The target is the bacterial protein YyaQ, or possibly a single domain of it.

Target sequence: MNVAANKIGLPSGDEINIVNLKAKPEEIGSLRRIKGIYSAYHMDKEHWISVHLGEIEEALLWELVDESFYLTVKK

Starting nanobody (VHH) binder, numbered sequentially along the chain: QVQLQESGGGLVQAGGSLRLSCAASGTDMSGGWFGWYRQAPGKEREFVATINDGGSTSYADSVKGRFTISRDNAKNTVYLQMNSLKPEDTAVYYCAVVAPVSPGSNIYDVYWGQGTQVTVSS

Modelled complex:
Amino acid sequence: MNVAANKIGLPSGDEINIVNLKAKPEEIGSLRRIKGIYSAYHMDKEHWISVHLGEIEEALLWELVDESFYLTVKK
Amino acid sequence: QVQLQESGGGLVQAGGSLRLSCAASGTDMSGGWFGWYRQAPGKEREFVATINDGGSTSYADSVKGRFTISRDNAKNTVYLQMNSLKPEDTAVYYCAVVAPVSPGSNIYDVYWGQGTQVTVSS
Repeated sequence: MNVAANKIGLPSGDEINIVNLKAKPEEIGSLRRIKGIYSAYHMDKEHWISVHLGEIEEALLWELVDESFYLTVKK
Repeated sequence: QVQLQESGGGLVQAGGSLRLSCAASGTDMSGGWFGWYRQAPGKEREFVATINDGGSTSYADSVKGRFTISRDNAKNTVYLQMNSLKPEDTAVYYCAVVAPVSPGSNIYDVYWGQGTQVTVSS
């Protein structure tokens, strides 16, 4: 079952590619203001974001991936 | 289960070359985005290079002109060709992949390799 854009609050039923990434709870509000970053789909919205791979700027994606890894394995 | 295996690291003299490989198993990586990171002792992990699903590449300034990322989708493998190596390139190199959780899924996850050591001596 594929994820439609309207499942993350966009005005389209088109299928989109997302990656769910862990983020600091205090940063999520600011992150969601960036195009391509939305409330988490089927994940804890206080600790996760959904990133639209078709919209996100590539350099930012990799920064978010690195942060998510750090938060997931943080000592 | 998805697994990444880096290989191709080793000891090389300054000015030399190495080619790193990152082979993926457990899913089809053809739609995936690949990255290489590295971490030297006592330092934070550092972005090196990425290649997206359309073949577009990006590099850290410190490696531009010396390193080339490429992919072979038929082998589920990404490569990092490292030329003109310097002692400051010494690090553990990690492969990262953003890829579908299962074939045909539009939900992606991030997978990391275990790392391969590159040591550049003067």

All structures and outcomes here come from computed predictions, and no affinity has been measured.

The first step pairs S105L with N106Y in the binder's CDR3, and the variant is a predicted loser against the starting design. The original Asn106 lies against target Asn2, Val3, Ile16 and Asn17 and hydrogen bonds to the target backbone, while Ser105 only grazes Asn2. The variant cannot be placed reliably on the target. Crowding by the larger side chains is plausible, though their effects cannot be separated. The starting design remains the current lead.

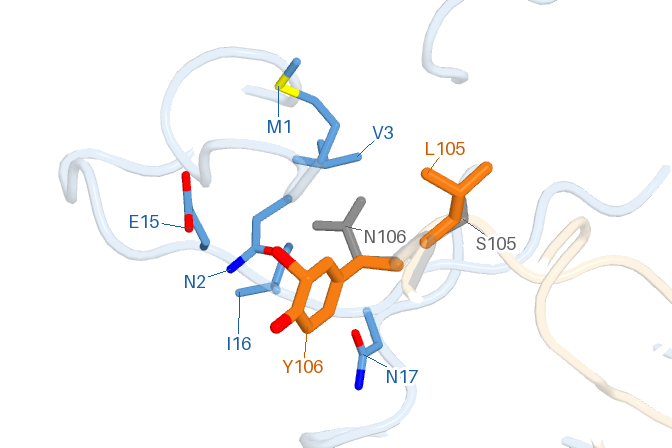
N106Y and S105L near target Met1 to Val3 and Glu15 to Asn17, with old side chains gray, new ones orange and target residues blue. In every panel, a dashed line is a polar contact in that particular model; the text follows the consensus of the predictions, so the two can differ.

The next step, A96L with G104A in CDR3, is predicted to be neutral for binding. Leu96 rests on target Trp62 and Val65, where alanine only brushed Trp62, and position 104 stays marginal to target Asn2. However, the binder's framework Tyr37 loses its contacts with Trp62 and Asp66, which may cancel the added packing. Neither mutation is kept.

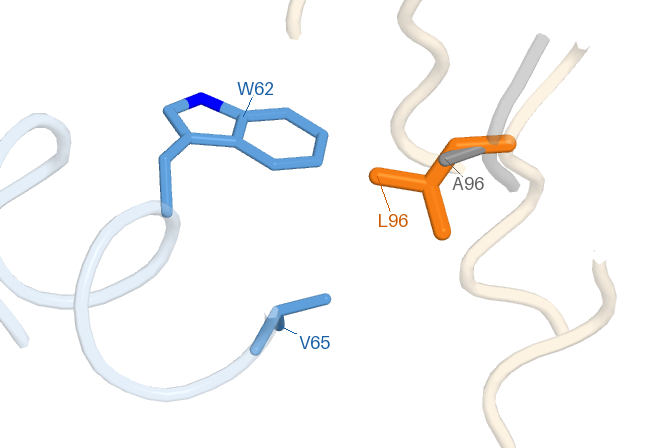
A96L beside target Trp62 and Val65.

With S58W in CDR2 and N106S in CDR3 in place, predicted binding rises. Binder Trp58 reaches target Ala59 from a position that had no stable contact. Ser106 retains the hydrogen bonds to the backbone of target Val3, Ile16 and Ile18 and adds bonding to Met1, suggesting that a small polar residue fits closely here. Binder Phe47 and Thr50 also gain contacts with target Trp62. Credit cannot be divided, and the double mutant becomes the current lead.

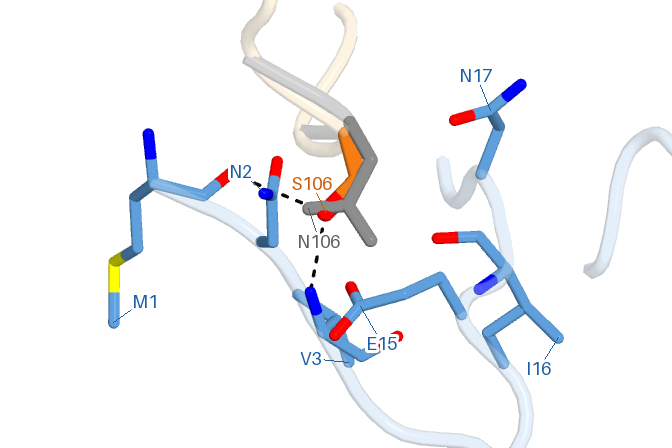
N106S among target Met1 to Val3 and Glu15 to Asn17.

Taken alone, the A96G variant is expected to bind less tightly than the current lead. In this lead, binder Ala96 sits against target Trp62, whereas glycine hardly reaches it. Binder Phe47 also loses Trp62 and Trp58 loses target Ala59, although Arg45 gains some packing. Removing the methyl group probably loosens the fit around the target's indole ring. Alanine stays.

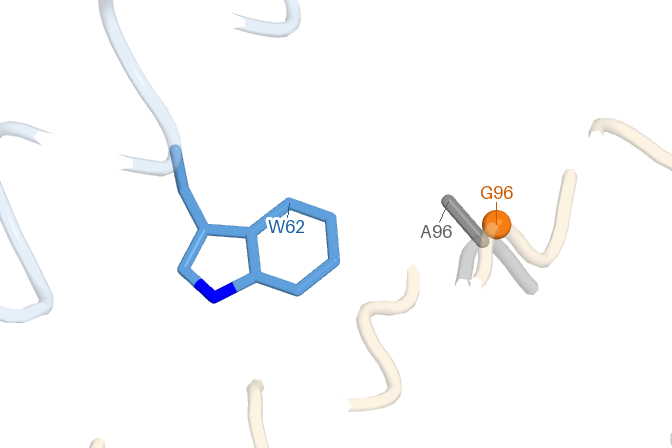
A96G next to target Trp62.

The step combining T50V, G104S and Y108W is a predicted loser by a wide margin, with no dependable model of the complex. Valine in CDR2 lacks the hydroxyl that lets Thr50 hydrogen bond to target Trp62. Tryptophan in CDR3 adds bulk where Tyr108 covers target Asn17, Val19 and Leu53. Either could be harmful, and a role for the peripheral position 104 is not excluded. All three are discarded.

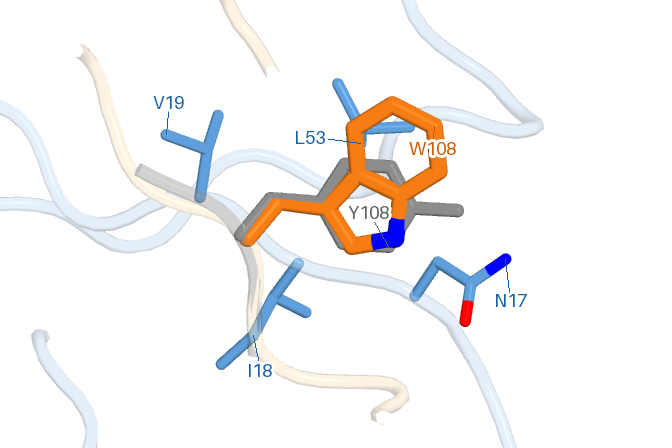
Y108W with target Asn17, Ile18, Val19 and Leu53.

The single mutation T50S is predicted to be favorable for binding. Binder Ser50 keeps the hydrogen bond and packing with target Trp62 but gives up threonine's contact with target Glu58. The binder's Trp33 now also meets Trp62. Dropping the methyl while preserving the hydroxyl may let the neighboring residues settle more closely around this ring. Ser50 enters the current lead.

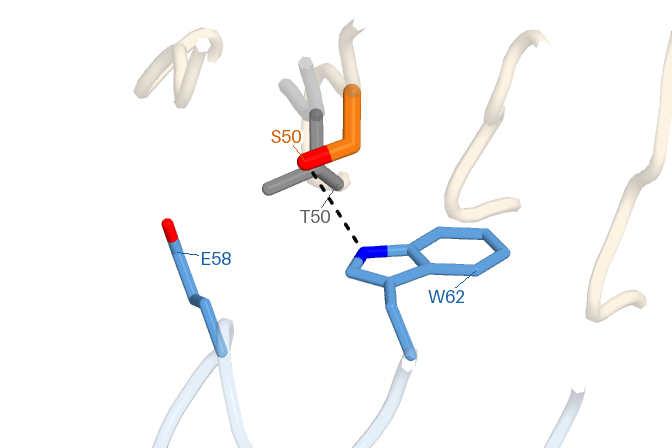
T50S near target Glu58 and Trp62.

With G31D and Y108F in place, predicted binding stays level. Position 31 in CDR1 makes no lasting contact as either residue. Binder Phe108 loses tyrosine's hydrogen bond to target Asn17 but preserves the packing on Asn17, Val19 and Leu53 and the backbone pairing with Ile18. The hydroxyl therefore appears dispensable. The current lead is unchanged.

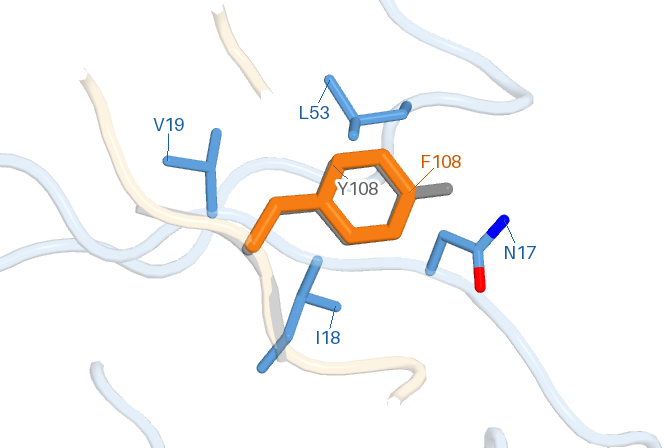
Y108F against target Asn17, Ile18, Val19 and Leu53.

The variant carrying V98L and D109L in CDR3 may well bind about as tightly as the current lead, according to the prediction. Leu98 keeps target Val19 and Trp62 and exchanges Leu53 for Leu61 and Val65, while Leu109 only skims Val19 and Asn20. Binder Tyr108 gains a backbone hydrogen bond to Asn20, but Trp33 and Ser106 shed some packing. Contacts seem to be redistributed without net benefit, and the pair is not retained.

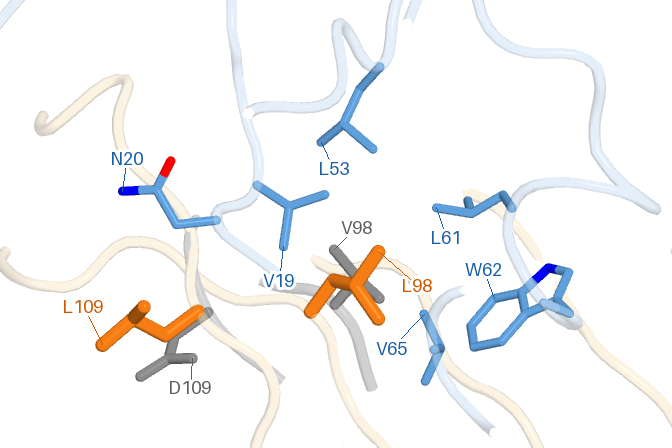
V98L and D109L with target Val19, Asn20, Leu53, Leu61, Trp62 and Val65.

The step joining I107H and Y108W in CDR3 is a heavy predicted loser. Binder Ile107 nestles against target Met1, Val3, Ile18 and Tyr41, whereas the more polar histidine keeps only faint contact with Met1 and Ile18. Ser106 also loses its hydrogen bond to target Ile16. Trp108 reproduces the contacts of tyrosine, so lost hydrophobic packing at 107 is the more visible explanation, although the larger ring may distort the loop. Both are dropped.

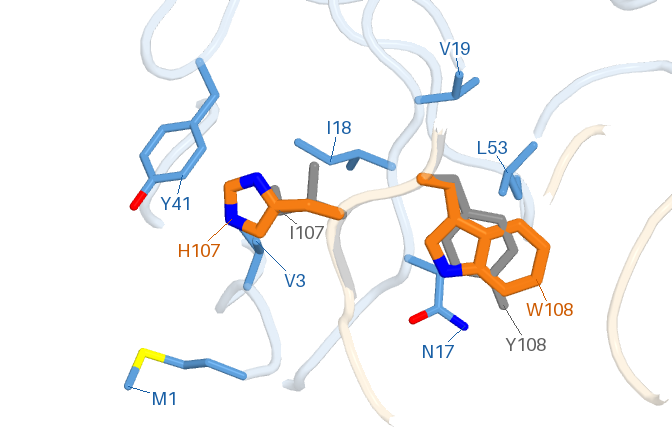
Y108W and I107H with target Met1, Val3, Asn17 to Val19, Tyr41 and Leu53.

The mutation A96E is predicted to be strongly unfavorable for binding. Binder Ala96 lies at the edge of target Trp62, and the glutamate variant yields no reliable binding arrangement. Leucine was accommodated here earlier, so size alone is an unlikely cause. More probably, a carboxylate is costly to bury beside Trp62 and Val65. Alanine is again retained.

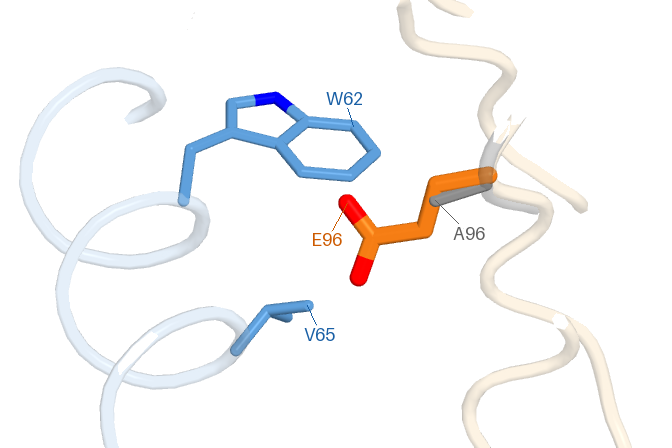
A96E, laid onto the earlier design's pose, beside target Trp62 and Val65.

With W33K, I107L and Y108F in place, predicted binding rises. Lys33 in CDR1 preserves most of tryptophan's packing, on target Leu53, Glu58, Leu61 and Trp62, and adds a salt bridge to Glu58. Binder Leu107 holds target Met1 and Ile18 but releases Val3 and Tyr41, and Phe108 behaves as before. The salt bridge is a plausible source of the gain, though no variant isolates it. All three mutations pass into the current lead.

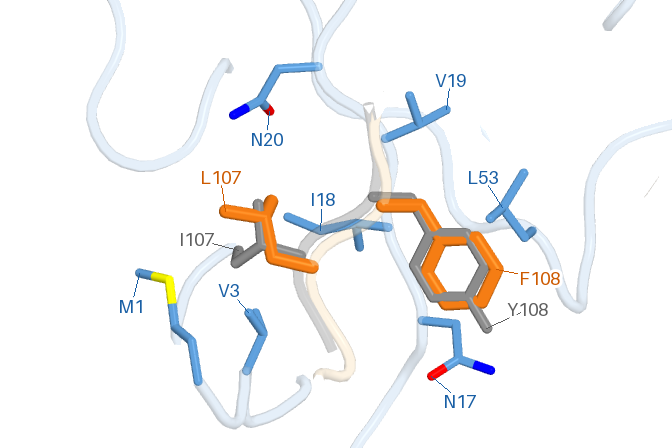
Y108F and I107L with target Met1, Val3, Asn17 to Asn20 and Leu53.

The variant with K33R, S106N and L107I is expected to bind less tightly than the current lead. Binder Arg33 keeps the salt bridge and hydrogen bonds to the backbone of target Leu53, but leaves Leu61 and Trp62. In CDR3, Asn106 forfeits serine's hydrogen bonds to target Met1 and Glu15, and Ile107 touches Val3 in place of Met1 and Ile18. A weaker hold on the target's N-terminus may contribute. None is carried forward.

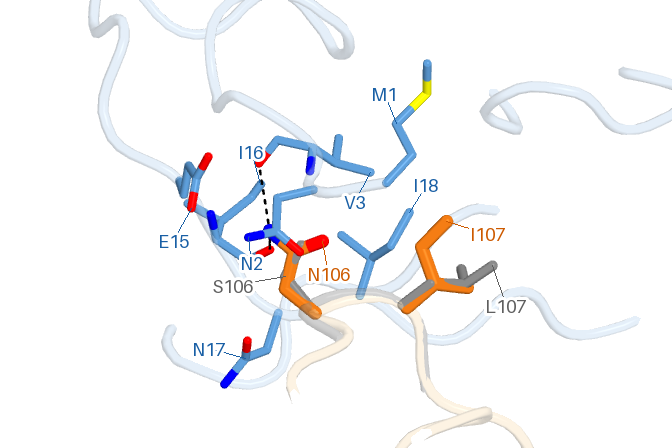
S106N and L107I with target Met1 to Val3 and Glu15 to Ile18.

The step combining G35I, W58F and F108I ranks as a severe predicted loser, and no trustworthy complex emerges. Binder Gly35 in CDR1 lies just within reach of target Trp62, so a branched side chain there may clash. Ile108 removes the ring covering target Asn17, Val19 and Leu53, and Phe58 shrinks the one resting on target Glu58. The cause remains unresolved, and the current lead stands.

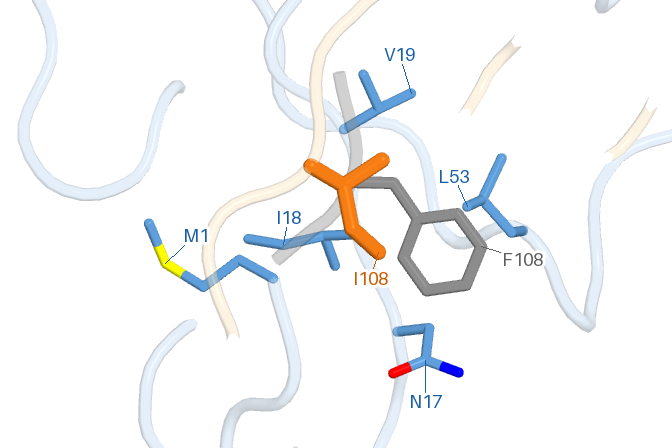
F108I with target Met1, Asn17 to Val19 and Leu53.

The pair K33R and F108Y is predicted to be neutral for binding. Binder Arg33 again keeps the salt bridge to target Glu58 and trades packing on Leu61 and Trp62 for a hydrogen bond to the Leu53 backbone. Tyr108 matches the contacts of phenylalanine. Either positive residue thus seems workable at 33, which points to positions 106 and 107 for the earlier loss involving K33R. The current lead keeps Lys33 and Phe108.

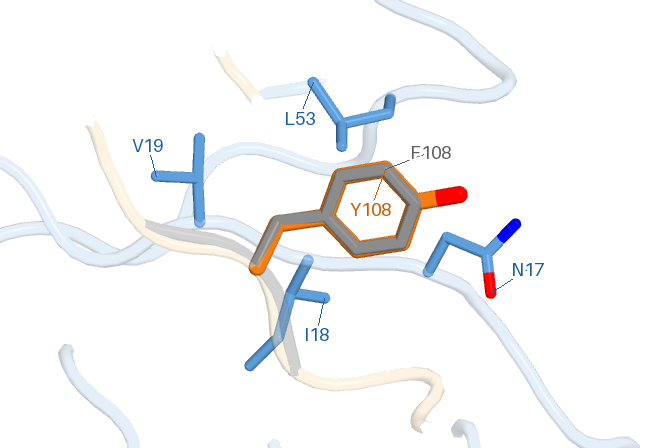
F108Y against target Asn17, Ile18, Val19 and Leu53.

With K33F and V98Q in place, predicted binding falls sharply, leaving no credible docked structure. Binder Phe33 cannot form the salt bridge to target Glu58, and Gln98 puts a polar amide where valine meets target Val19, Leu53 and Trp62. Because earlier leads managed with an uncharged aromatic residue at 33, the glutamine is the stronger suspect, though it is not tested separately. Both are rejected.

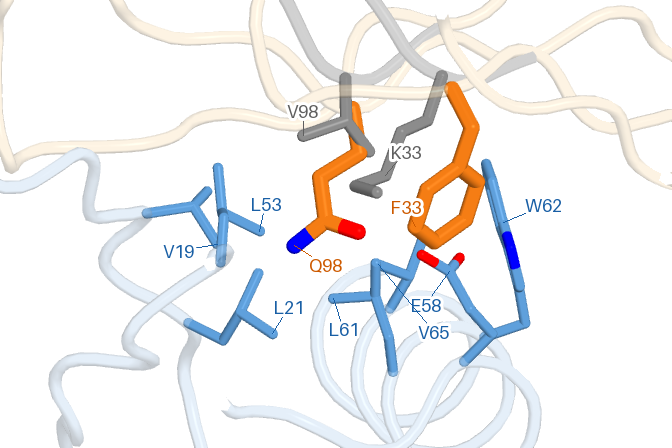
K33F and V98Q, laid onto the earlier design's pose, with target Val19, Leu21, Leu53, Glu58, Leu61, Trp62 and Val65.

The variant with W58L and F108L is modelled to bind about as tightly as the current lead. Binder Leu58 stays on target Glu58 and also reaches Ala59. Leu108 keeps target Asn17, Leu53 and the backbone pairing with Ile18 but loses Val19, while binder Val98 loses Leu53. Neither position appears to require an aromatic ring. The pair is not adopted.

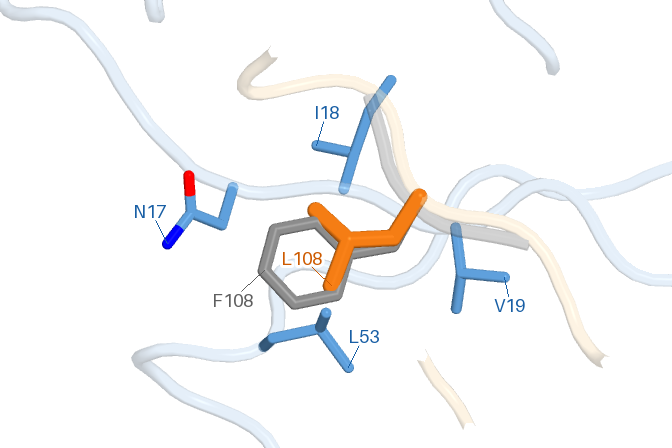
F108L with target Asn17, Ile18, Val19 and Leu53.

The step pairing F34G with W58F is a predicted winner. Position 34 in CDR1 only brushes target Trp62 before and after, and binder Phe58 rests on target Glu58 as tryptophan did. The contacts do not explain the gain. The result does suggest that W58F was not the main problem when combined with G35I and F108I. Both mutations join the current lead.

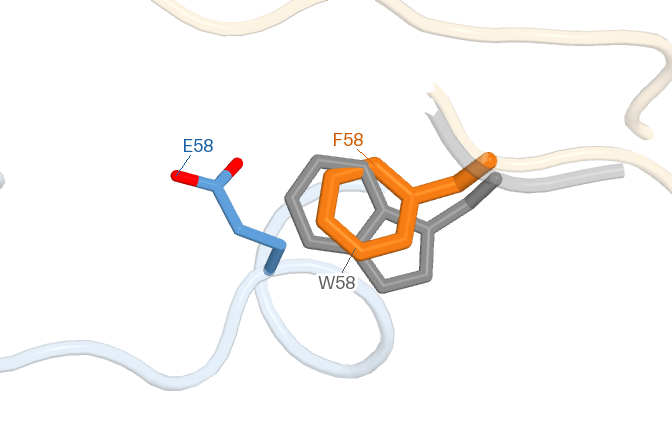
W58F beside target Glu58.

The combination of S106Y and F108L is predicted to be highly unfavorable for binding. Binder Tyr106 keeps the backbone pairing with target Ile18 and touches Asn2, but loses serine's hydrogen bonds to Met1, Val3 and Ile16. Neighboring Ser105 and Leu107 also let go of Met1. Since Leu108 was tolerated earlier with the same contacts, the bulky tyrosine is the likely cause, consistent with the first step. Neither mutation is kept.

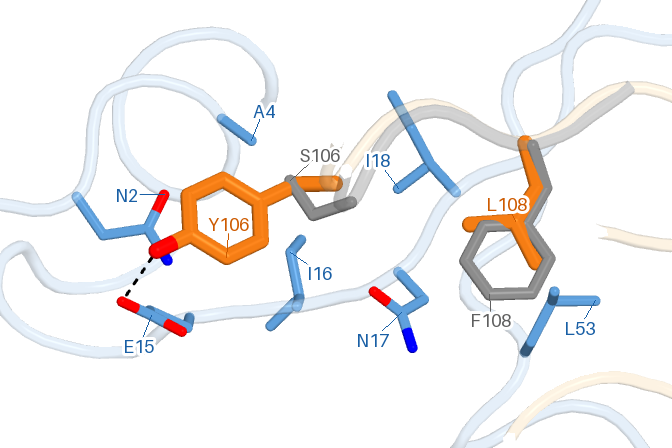
S106Y and F108L with target Asn2, Ala4, Glu15 to Ile18 and Leu53.

The best design overall is the lead produced by F34G and W58F. It differs from the start by W33K, F34G, T50S, S58F, N106S, I107L and Y108F, has a confidently modelled interface, and is predicted to bind far better.

Final sequence: QVQLQESGGGLVQAGGSLRLSCAASGTDMSGGKGGWYRQAPGKEREFVASINDGGSTFYADSVKGRFTISRDNAKNTVYLQMNSLKPEDTAVYYCAVVAPVSPGSSLFDVYWGQGTQVTVSS

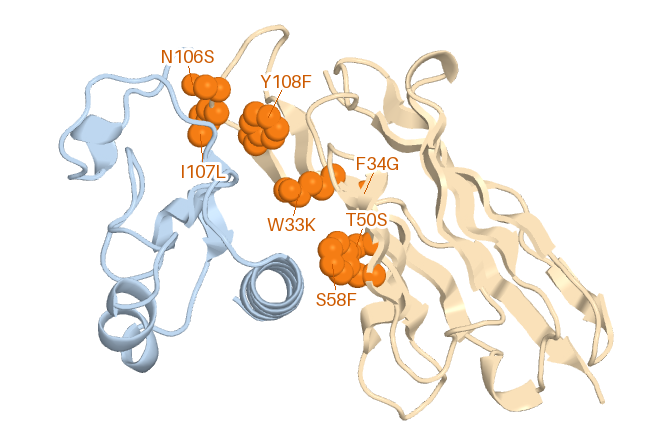
The whole final complex, with the target pale blue, the binder pale orange and side chains that differ from the start as orange spheres.

The predictions favor a binder that holds two adjoining parts of YyaQ. At the target's N-terminus and the segment from Glu15 to Val19, CDR3 pairs with the Ile18 backbone. This region favors a small hydrogen-bonding serine at binder position 106, an aliphatic leucine or isoleucine at 107, and phenylalanine or tyrosine at 108, where leucine is also tolerated.

On the target helix running through Glu58, Trp62 and Asp66, the models favor serine at binder position 50, alanine at 96, and valine or leucine at 98. Lysine or arginine at 33 complements Glu58, and the best design places phenylalanine at 58 and glycine at 34, for reasons the contacts leave open. Binder Tyr37, Arg45, Phe47, Val110 and Trp112 complete this face, with Arg45 forming a salt bridge to target Asp66, but none of them is varied here.

The predictions argue most directly against glutamate or glycine at binder position 96. Evidence from combined mutations also disfavors tyrosine at 106, histidine at 107 and glutamine at 98, and more tentatively tryptophan or isoleucine at 108, isoleucine at 35 and loss of the hydroxyl at 50.